Reading the interface of a minibinder and a winged helix-turn-helix regulator

The starting design is a 63-residue minibinder with two helices joined by a loop. It lies against a winged helix-turn-helix transcriptional regulator from Anaerolineae, possibly one domain of the full protein. Structures and binding changes here all come from a computational model, and none is measured.

Target sequence: MTISCVEFCRALADDTRQRILQLLMDVDELSVSQIVAAFDVSQPTISHHLALLRQLDLVTSRKDGKQVYYALNRERVVACCGRLIARFDPSASRLPPEGDLLGEDTQRSHRQRRRAPDVRRNRPARERG

Starting binder: QEEEEEEEEKERELRKLAIRIEGASTLYRMLSKSPSPLALEMARQIARVRRRLVERYIRLANQ

Co-folded model of the target and the binder:
């Protein structure tokens, strides 16, 4: 799913949305309450902006009980930035892999969720039954 | 009628360029505050994009 460069830039043209995205860049995720606490505006106003960003897939959300948590969709933001750069500065089209520019998690290792081999295999000797 | 359509298309294109320039400015500010070296490199690339967009805006506006 692809948004246009103009739609991406328009999403970034609002002061409140800019500050929300900047806040989310520095962390893995925040609840709506935590985001609201960083601003002097009402929670319905913040929720409105988050919904707009979510609709463009620039943020993701998850529920955990009664709390809703938001995170920057880093791959989406990187992809949109890269398309903007490639369209208007072709000499810079060789960007780093998409998942790495806004986060330090390696996407290759993270997707498999494999444990380190050094779990010491201490489990089987205990089971007598 | 064709002259009006050409001027309307020019105005549309100028508005799209202005939106892109503003978006690039926002991205530059966001990326420049990140401690990640990769984000800082992207910020430099975005700054070049912004300059090219501004140059294109000025050229089109002066036609």

In the first helix, binder Ile19, Arg20, Leu27 and Met30 cover a largely nonpolar strip that includes target Phe8, Cys9, Leu12, Leu21 and Met25. In the second, binder Met42, Gln45, Ile46 and Val49 gather around target Ile85, while binder Arg48 and Arg52 form salt bridges with target Asp89.

Every mutation is in the binder. Each variant is built from and compared with the reference, the best design so far.

Variant 1. Q: Does binding get worse or better with glutamine in place of Met30 and phenylalanine in place of Leu38? A: Worse, the model predicts. In the reference, Met30 rests on target Leu21 and Met25, and Leu38, in the second helix, on target Pro96 and Asp100. The variant has no reliable pose. A polar amide may suit the Leu21 patch poorly, but either mutation could be responsible.

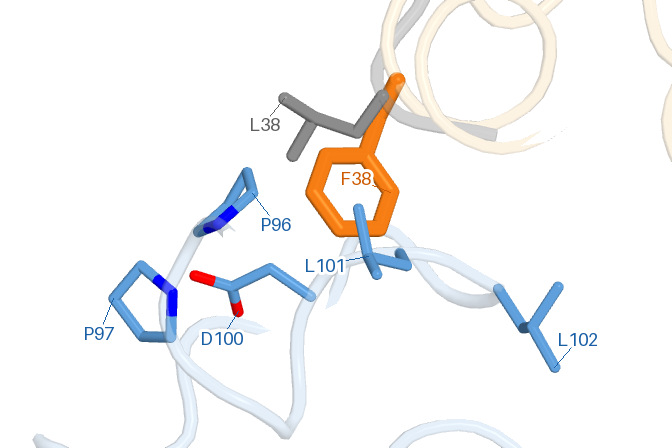
Phenylalanine in place of Leu38, overlaid on the earlier pose near target Pro96, Asp100 and Leu101, with the old side chain gray, the new one orange and target residues blue. These views use one predicted model apiece and draw its polar contacts as dashes; the description keeps to bonds found in a majority of the models.

Variant 2. Q: Would you expect phenylalanine in place of Gln45 and threonine in place of Ile46 to loosen the binder's hold? A: Yes, the predicted hold loosens. Both original residues lean on target Ile85, and Gln45 also reaches target Ala92. The model cannot place the variant confidently. Threonine offers less nonpolar surface than isoleucine, which may matter here.

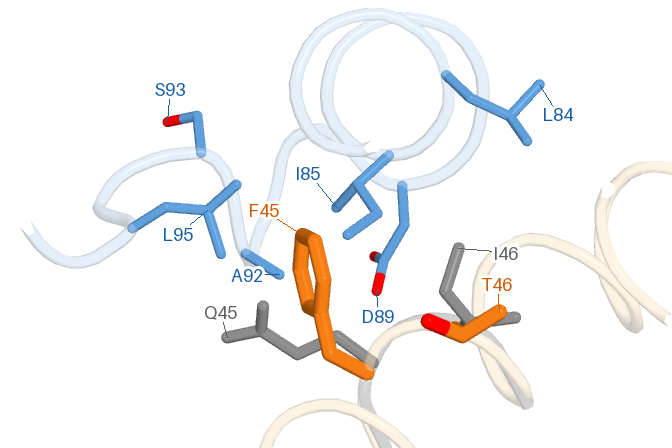
Phenylalanine and threonine in place of Gln45 and Ile46, overlaid on the earlier pose near target Ile85 and Ala92.

Variant 3. Q: Is valine in place of Leu27, with phenylalanine in place of Ala39, harmful or helpful to the complex? A: Harmful, by prediction. Leu27 nestles among target Phe8, Leu12 and Cys81, while Ala39, in the second helix, only grazes target Leu101. No dependable pose emerges. Valine may be too short for its site, or phenylalanine too bulky for its own.

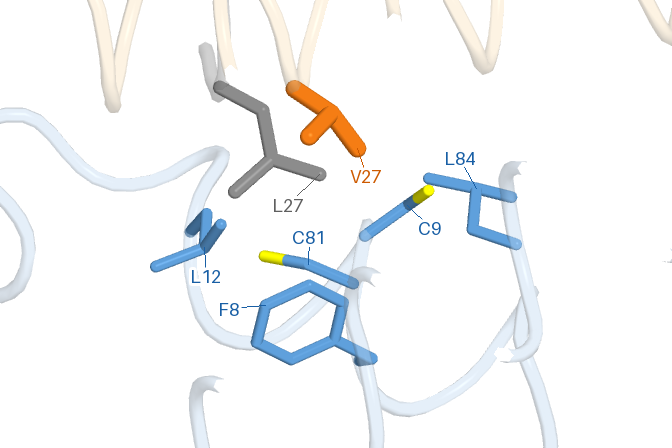
Valine in place of Leu27, near target Phe8, Leu12 and Cys81.

Variant 4. Q: Is binding worse or better with arginine in place of both Pro35 and Leu40? A: Better, in the model, and this variant becomes the reference. Neither position, one in the loop and one in the second helix, touches the target consistently before or after. Binder Arg52 gains contact with target Pro90, but the contacts do not really explain the improvement.

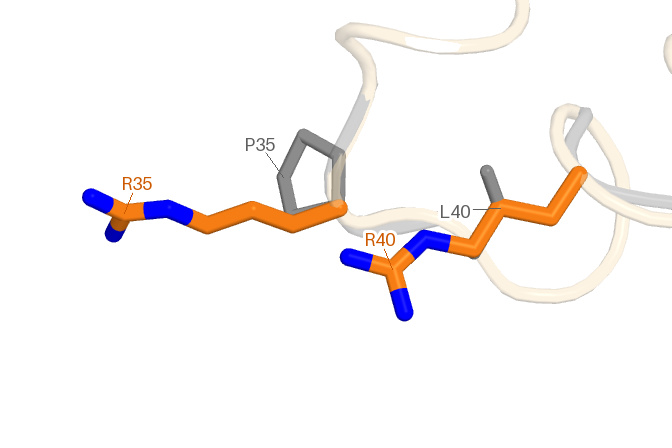
Arginines in place of Pro35 and Leu40, with the old binder overlaid on the new pose and no target residue close enough to draw.

Variant 5. Q: Would methionine in place of Leu27 and tryptophan in place of Met42 loosen the hold? A: Yes, the computed hold is far weaker. Leu27 fits against target Phe8, Leu12 and Cys81, and Met42 now lies on target Val78 and Cys81. The variant's placement is uncertain. Both replacements are hydrophobic, so shape probably matters around target Cys81, where tryptophan may lack room.

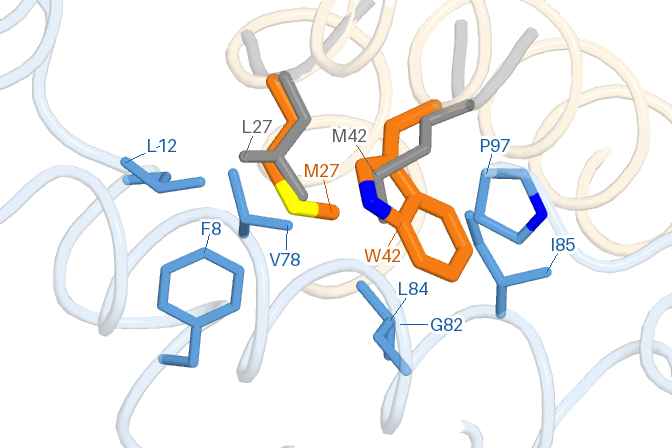
Methionine and tryptophan in place of Leu27 and Met42, near target Phe8, Leu12 and Val78.

Variant 6. Q: Does leucine in place of Ile19, with asparagine in place of Met42, harm or help? A: It is predicted to do considerable harm. Ile19 covers target Cys9 and Arg10, and Met42 covers target Val78 and Cys81. The model finds no convincing pose for the variant. Short, polar asparagine seems the likelier cause, though the subtler leucine mutation cannot be cleared.

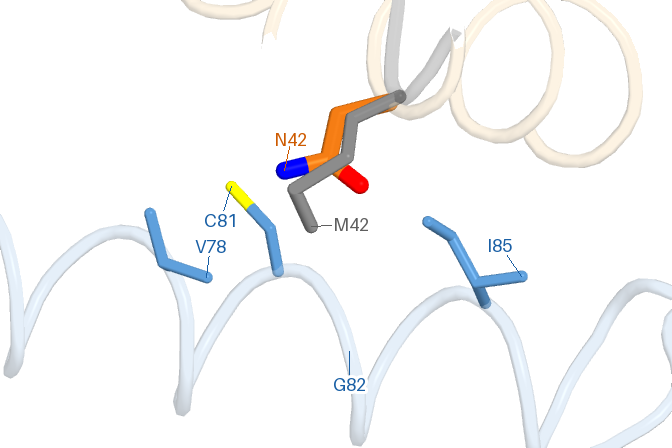
Asparagine in place of Met42, overlaid on the earlier pose near target Val78 and Cys81.

Variant 7. Q: Can you tell whether binding gets worse or better with phenylalanine in place of both Leu38 and Ile46? A: Far better, the model predicts, making this the new reference. Position 38 moves from target Leu101 to Val78 and Pro96. Position 46, previously against target Ile85, now spans Cys81 and Leu84 as well. The binder shifts: its Met30 gains target Gln18, its Glu22 leaves target Ala13, and its Thr26 loses both packing and a backbone hydrogen bond with target Leu12. Broader nonpolar coverage plausibly outweighs those losses, although the rings share the credit. Phe38 also appears in variant 1, which casts more suspicion on Gln30 there.

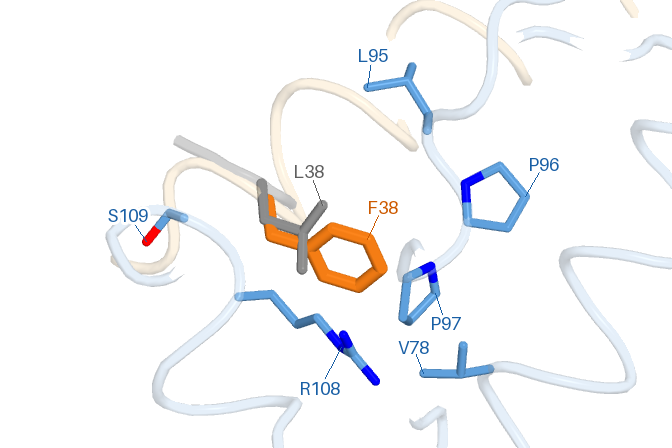
Phenylalanine in place of Leu38, near target Val78 and Pro96, with the old binder overlaid on the new pose.

Variant 8. Q: Would you expect methionine in place of Arg20 and glutamine in place of Ser34 to loosen the hold? A: No, the modelled hold tightens, and the reference now takes both mutations. Arg20 lies on target Val6, Cys9 and Phe88, close to the like charge of target Arg87. Methionine keeps that packing, adds target Cys5 and removes the likely repulsion. In the loop, Ser34 hardly reaches target Asp26, whereas the longer glutamine hydrogen-bonds to it and rests on target Met25. Either gain could offset what the shifted pose loses: binder Met30's contact with target Gln18 and binder Arg52's salt bridge with target Asp89.

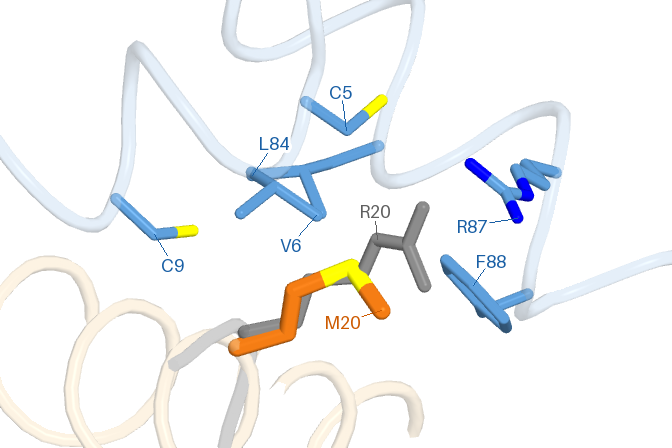
Methionine in place of Arg20, near target Cys5, Val6, Cys9, Arg87 and Phe88.

Variant 9. Q: Is glycine in place of Met30, with leucine in place of Gln34, harmful or helpful? A: Very harmful, by prediction. Met30 covers target Leu21, Gln22 and Met25, while glycine only brushes Gln22. Leucine keeps target Met25 but cannot hydrogen-bond to Asp26. The shifted binder picks up contacts with target Leu12, Ala13 and the Leu101 backbone, apparently too little to compensate. Glycine also tends to destabilize helices.

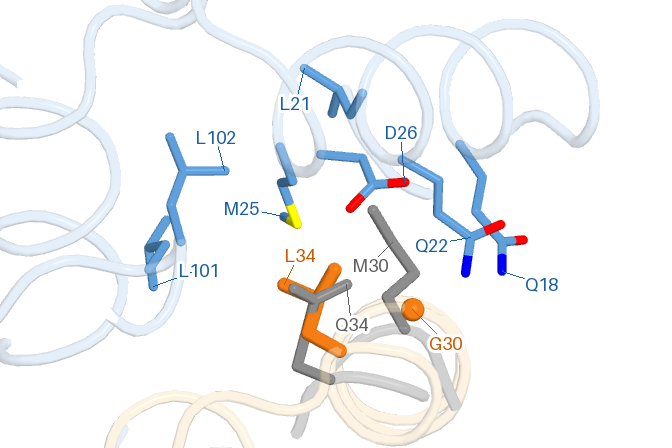
Glycine and leucine in place of Met30 and Gln34, near target Leu21, Gln22, Met25 and Asp26.

Variant 10. Q: Does binding get worse or better with glutamine in place of Met20 and phenylalanine in place of Met42? A: Much worse, in the model. Met20 occupies the nonpolar patch around target Cys9 and Phe88, and Met42 touches target Cys81. With no trustworthy pose for the variant, a polar amide at 20 and a rigid ring at 42 are both plausible causes.

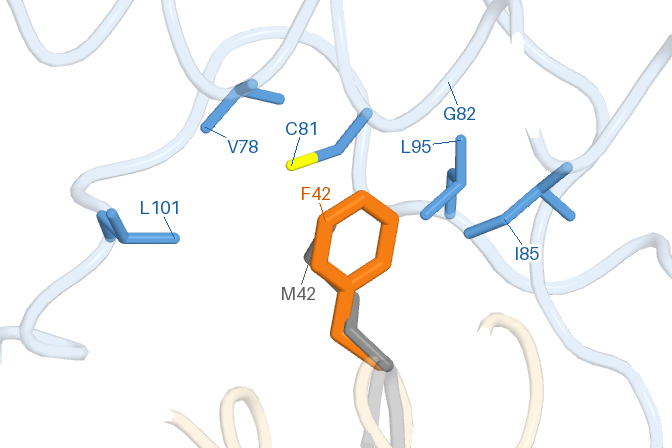
Phenylalanine in place of Met42, overlaid on the earlier pose near target Val78, Cys81 and Ile85.

Variant 11. Q: Would asparagine in place of Met30 and isoleucine in place of Met42 loosen the hold? A: Yes, the predicted hold loosens sharply. Asparagine hydrogen-bonds to target Gln22 but gives up Leu21 and Met25. Isoleucine leaves target Cys81 and scarcely meets Ile85. As the pose moves, binder Glu22 regains target Ala13, but binder Gln34 loses target Met25 and Asp26, and binder Phe38 loses target Val78. The new hydrogen bond seems a poor trade for the reach of the methionines.

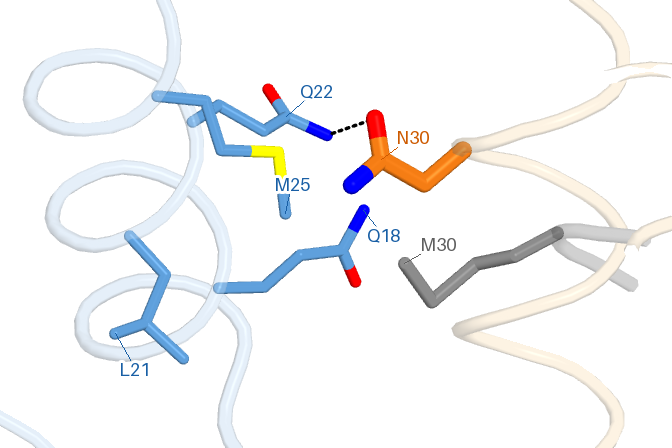
Asparagine in place of Met30, near target Leu21, Gln22 and Met25.

Variant 12. Q: Is aspartate in place of Glu41, with lysine in place of Arg52, harmful or helpful? A: Neither; the prediction is roughly neutral, so the reference stays. Position 41, in the second helix, makes no lasting target contact either way. In a shifted pose, lysine settles on target Phe88 and Pro90, which arginine only skims. Both mutations preserve charge, which may explain the tolerance.

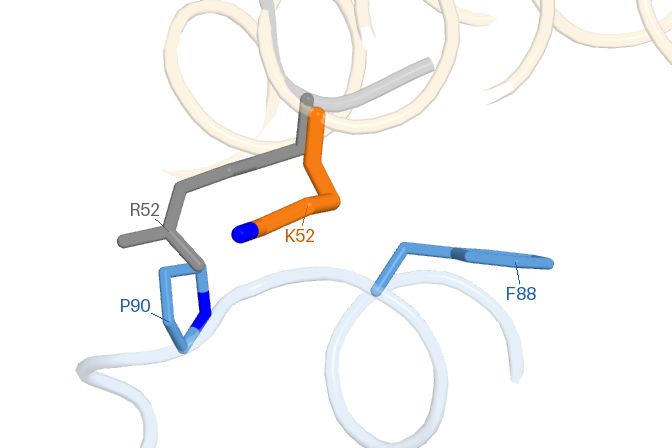
Lysine in place of Arg52, near target Phe88 and Pro90.

Variant 13. Q: Is binding worse or better with arginine in place of Glu41 and methionine in place of Arg44? A: Most likely neither, the model says, and the reference is kept. The pose moves, but these second-helix positions stay out of regular contact with the target. That is probably why even a charge reversal makes little difference.

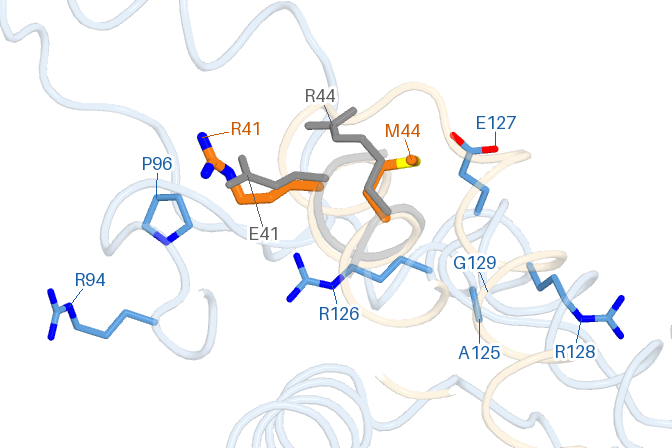
Arginine and methionine in place of Glu41 and Arg44, with target Arg94, Pro96 and Ala125 through Gly129.

Variant 14. Q: Would you expect leucine in place of Ala39 and tyrosine in place of Phe46 to loosen the hold? A: Yes, the computed hold weakens greatly. Leucine reaches target Leu101 and Leu102, where alanine has no consistent contact. Tyrosine keeps phenylalanine's partners, target Cys81, Leu84 and Ile85, and hydrogen-bonds to the Cys81 backbone. However, the pose shifts, pulling binder Leu27 off target Cys81 and binder Phe38 off target Val78. The hydroxyl or the extra bulk at 39 may disturb the fit.

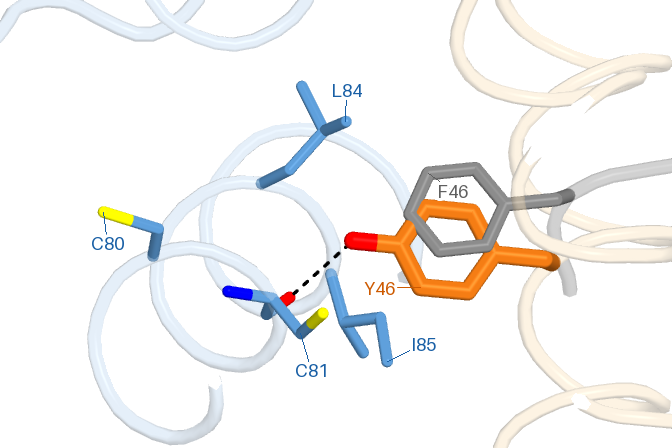
Tyrosine in place of Phe46, near target Cys81, Leu84 and Ile85.

Variant 15. Q: Does aspartate in place of Glu41, with tyrosine in place of Arg56, harm or help? A: Neither, by prediction, so these mutations are not kept. Position 41 again has no stable contact. With a shift in pose, tyrosine near the end of the second helix lies against target Phe88, which arginine hardly reaches. Binder Met20, Val49 and Leu53 already cover that ring in the reference, perhaps leaving little to gain.

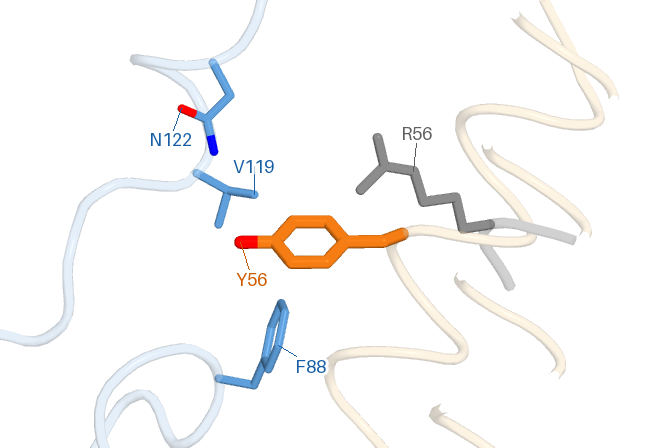
Tyrosine in place of Arg56, near target Phe88, Val119 and Asn122.

Variant 16. Q: Does binding get worse or better with lysine in place of Met20 and leucine in place of Phe38? A: Far worse, the model predicts. Met20 sits on target Cys5, Val6, Cys9 and Phe88, and Phe38 on target Val78. The variant cannot be placed with confidence. Lysine could bring back positive charge near target Arg87, while leucine removes the ring, and their effects cannot be separated.

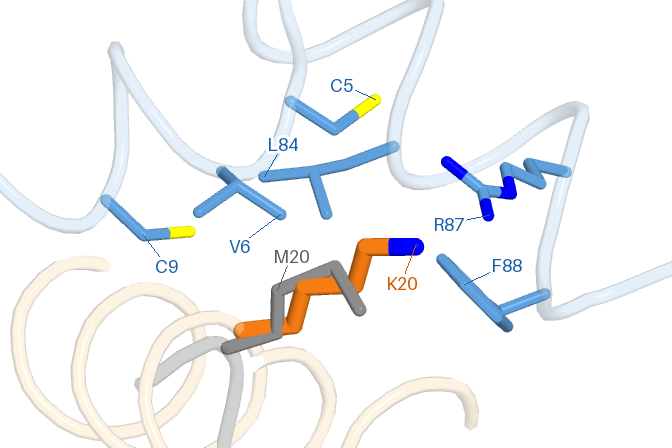
Lysine in place of Met20, overlaid on the earlier pose near target Cys9, Arg87 and Phe88.

Variant 17. Q: Would serine in place of Gly23 and alanine in place of Thr26 loosen the hold? A: Yes, the modelled hold loosens. Glycine just grazes target Cys9 and Leu12, whereas serine presses on Cys9 and hydrogen-bonds to its backbone. Alanine keeps threonine's contact with target Gln18. The binder moves: its Glu22 gains target Ala13, its Ile19 loses target Val6, and its Met30 trades target Leu21 for Gln18. Even a small side chain at 23 may displace the first helix, though alanine could contribute.

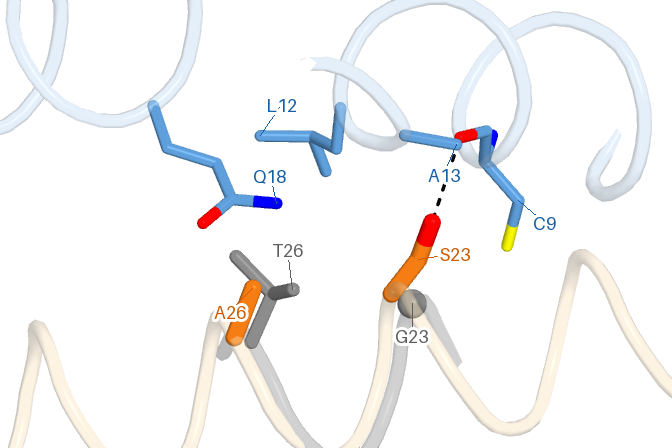
Serine and alanine in place of Gly23 and Thr26, near target Cys9, Leu12 and Gln18.

Variant 18. Q: Is leucine in place of Gln34, with threonine in place of Ser36, harmful or helpful? A: Roughly neutral in the prediction, so the reference stands. Leucine keeps target Met25 and exchanges the Asp26 hydrogen bond for contact with target Leu101. Where the loop's serine has no steady partner, threonine hydrogen-bonds to the target's Leu101 backbone and touches Leu102 and Gly103. The shifted pose also brings binder Phe38 to target Gly99. Gains and losses may cancel. Tolerance of Leu34 here points toward Gly30 as the main trouble in variant 9.

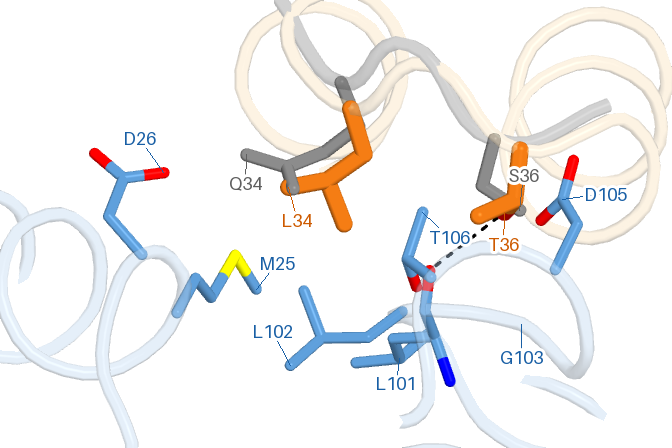
Leucine and threonine in place of Gln34 and Ser36, near target Met25, Asp26 and Leu101.

The best design overall is variant 8, which carries Met20, Gln34, Arg35, Phe38, Arg40 and Phe46. It has a confidently modelled interface and is predicted to bind far better than the starting design.

Final binder: QEEEEEEEEKERELRKLAIMIEGASTLYRMLSKQRSPFAREMARQFARVRRRLVERYIRLANQ

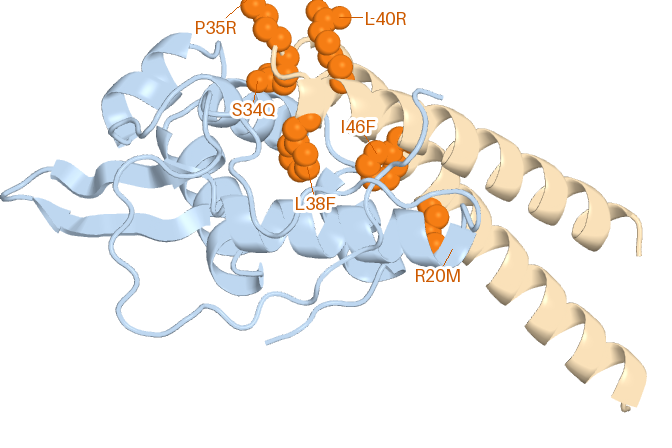
The whole final complex, with the target pale blue, the binder pale orange and side chains that differ from the start as orange spheres.

What does this target want? Because the mutations come in pairs, each preference is an inference, but the predictions favor well-fitted nonpolar side chains on both helices. On the first, they favor Ile19 and Met20 around target Val6 and Cys9, Leu27 against target Phe8, Leu12 and Cys81, and the long Met30 over target Leu21 and Met25. On the second, they favor Phe38 on target Val78, flexible Met42 on target Cys81, and Phe46 across target Cys81, Leu84 and Ile85, with Val49 and Leu53 covering target Phe88.

Polar contacts finish the edges, where binder Gln34 meets target Asp26 and binder Arg48 meets target Asp89. Binder positions 41, 44, 52 and 56 appear tolerant. The predictions discourage polar or charged residues at binder position 20, short or polar ones at 30, a hydroxyl at 46, added bulk at 23 or 39, and any of the replacements tried at 27 and 42. Above all, they disfavor gaining a hydrogen bond at the cost of nonpolar packing.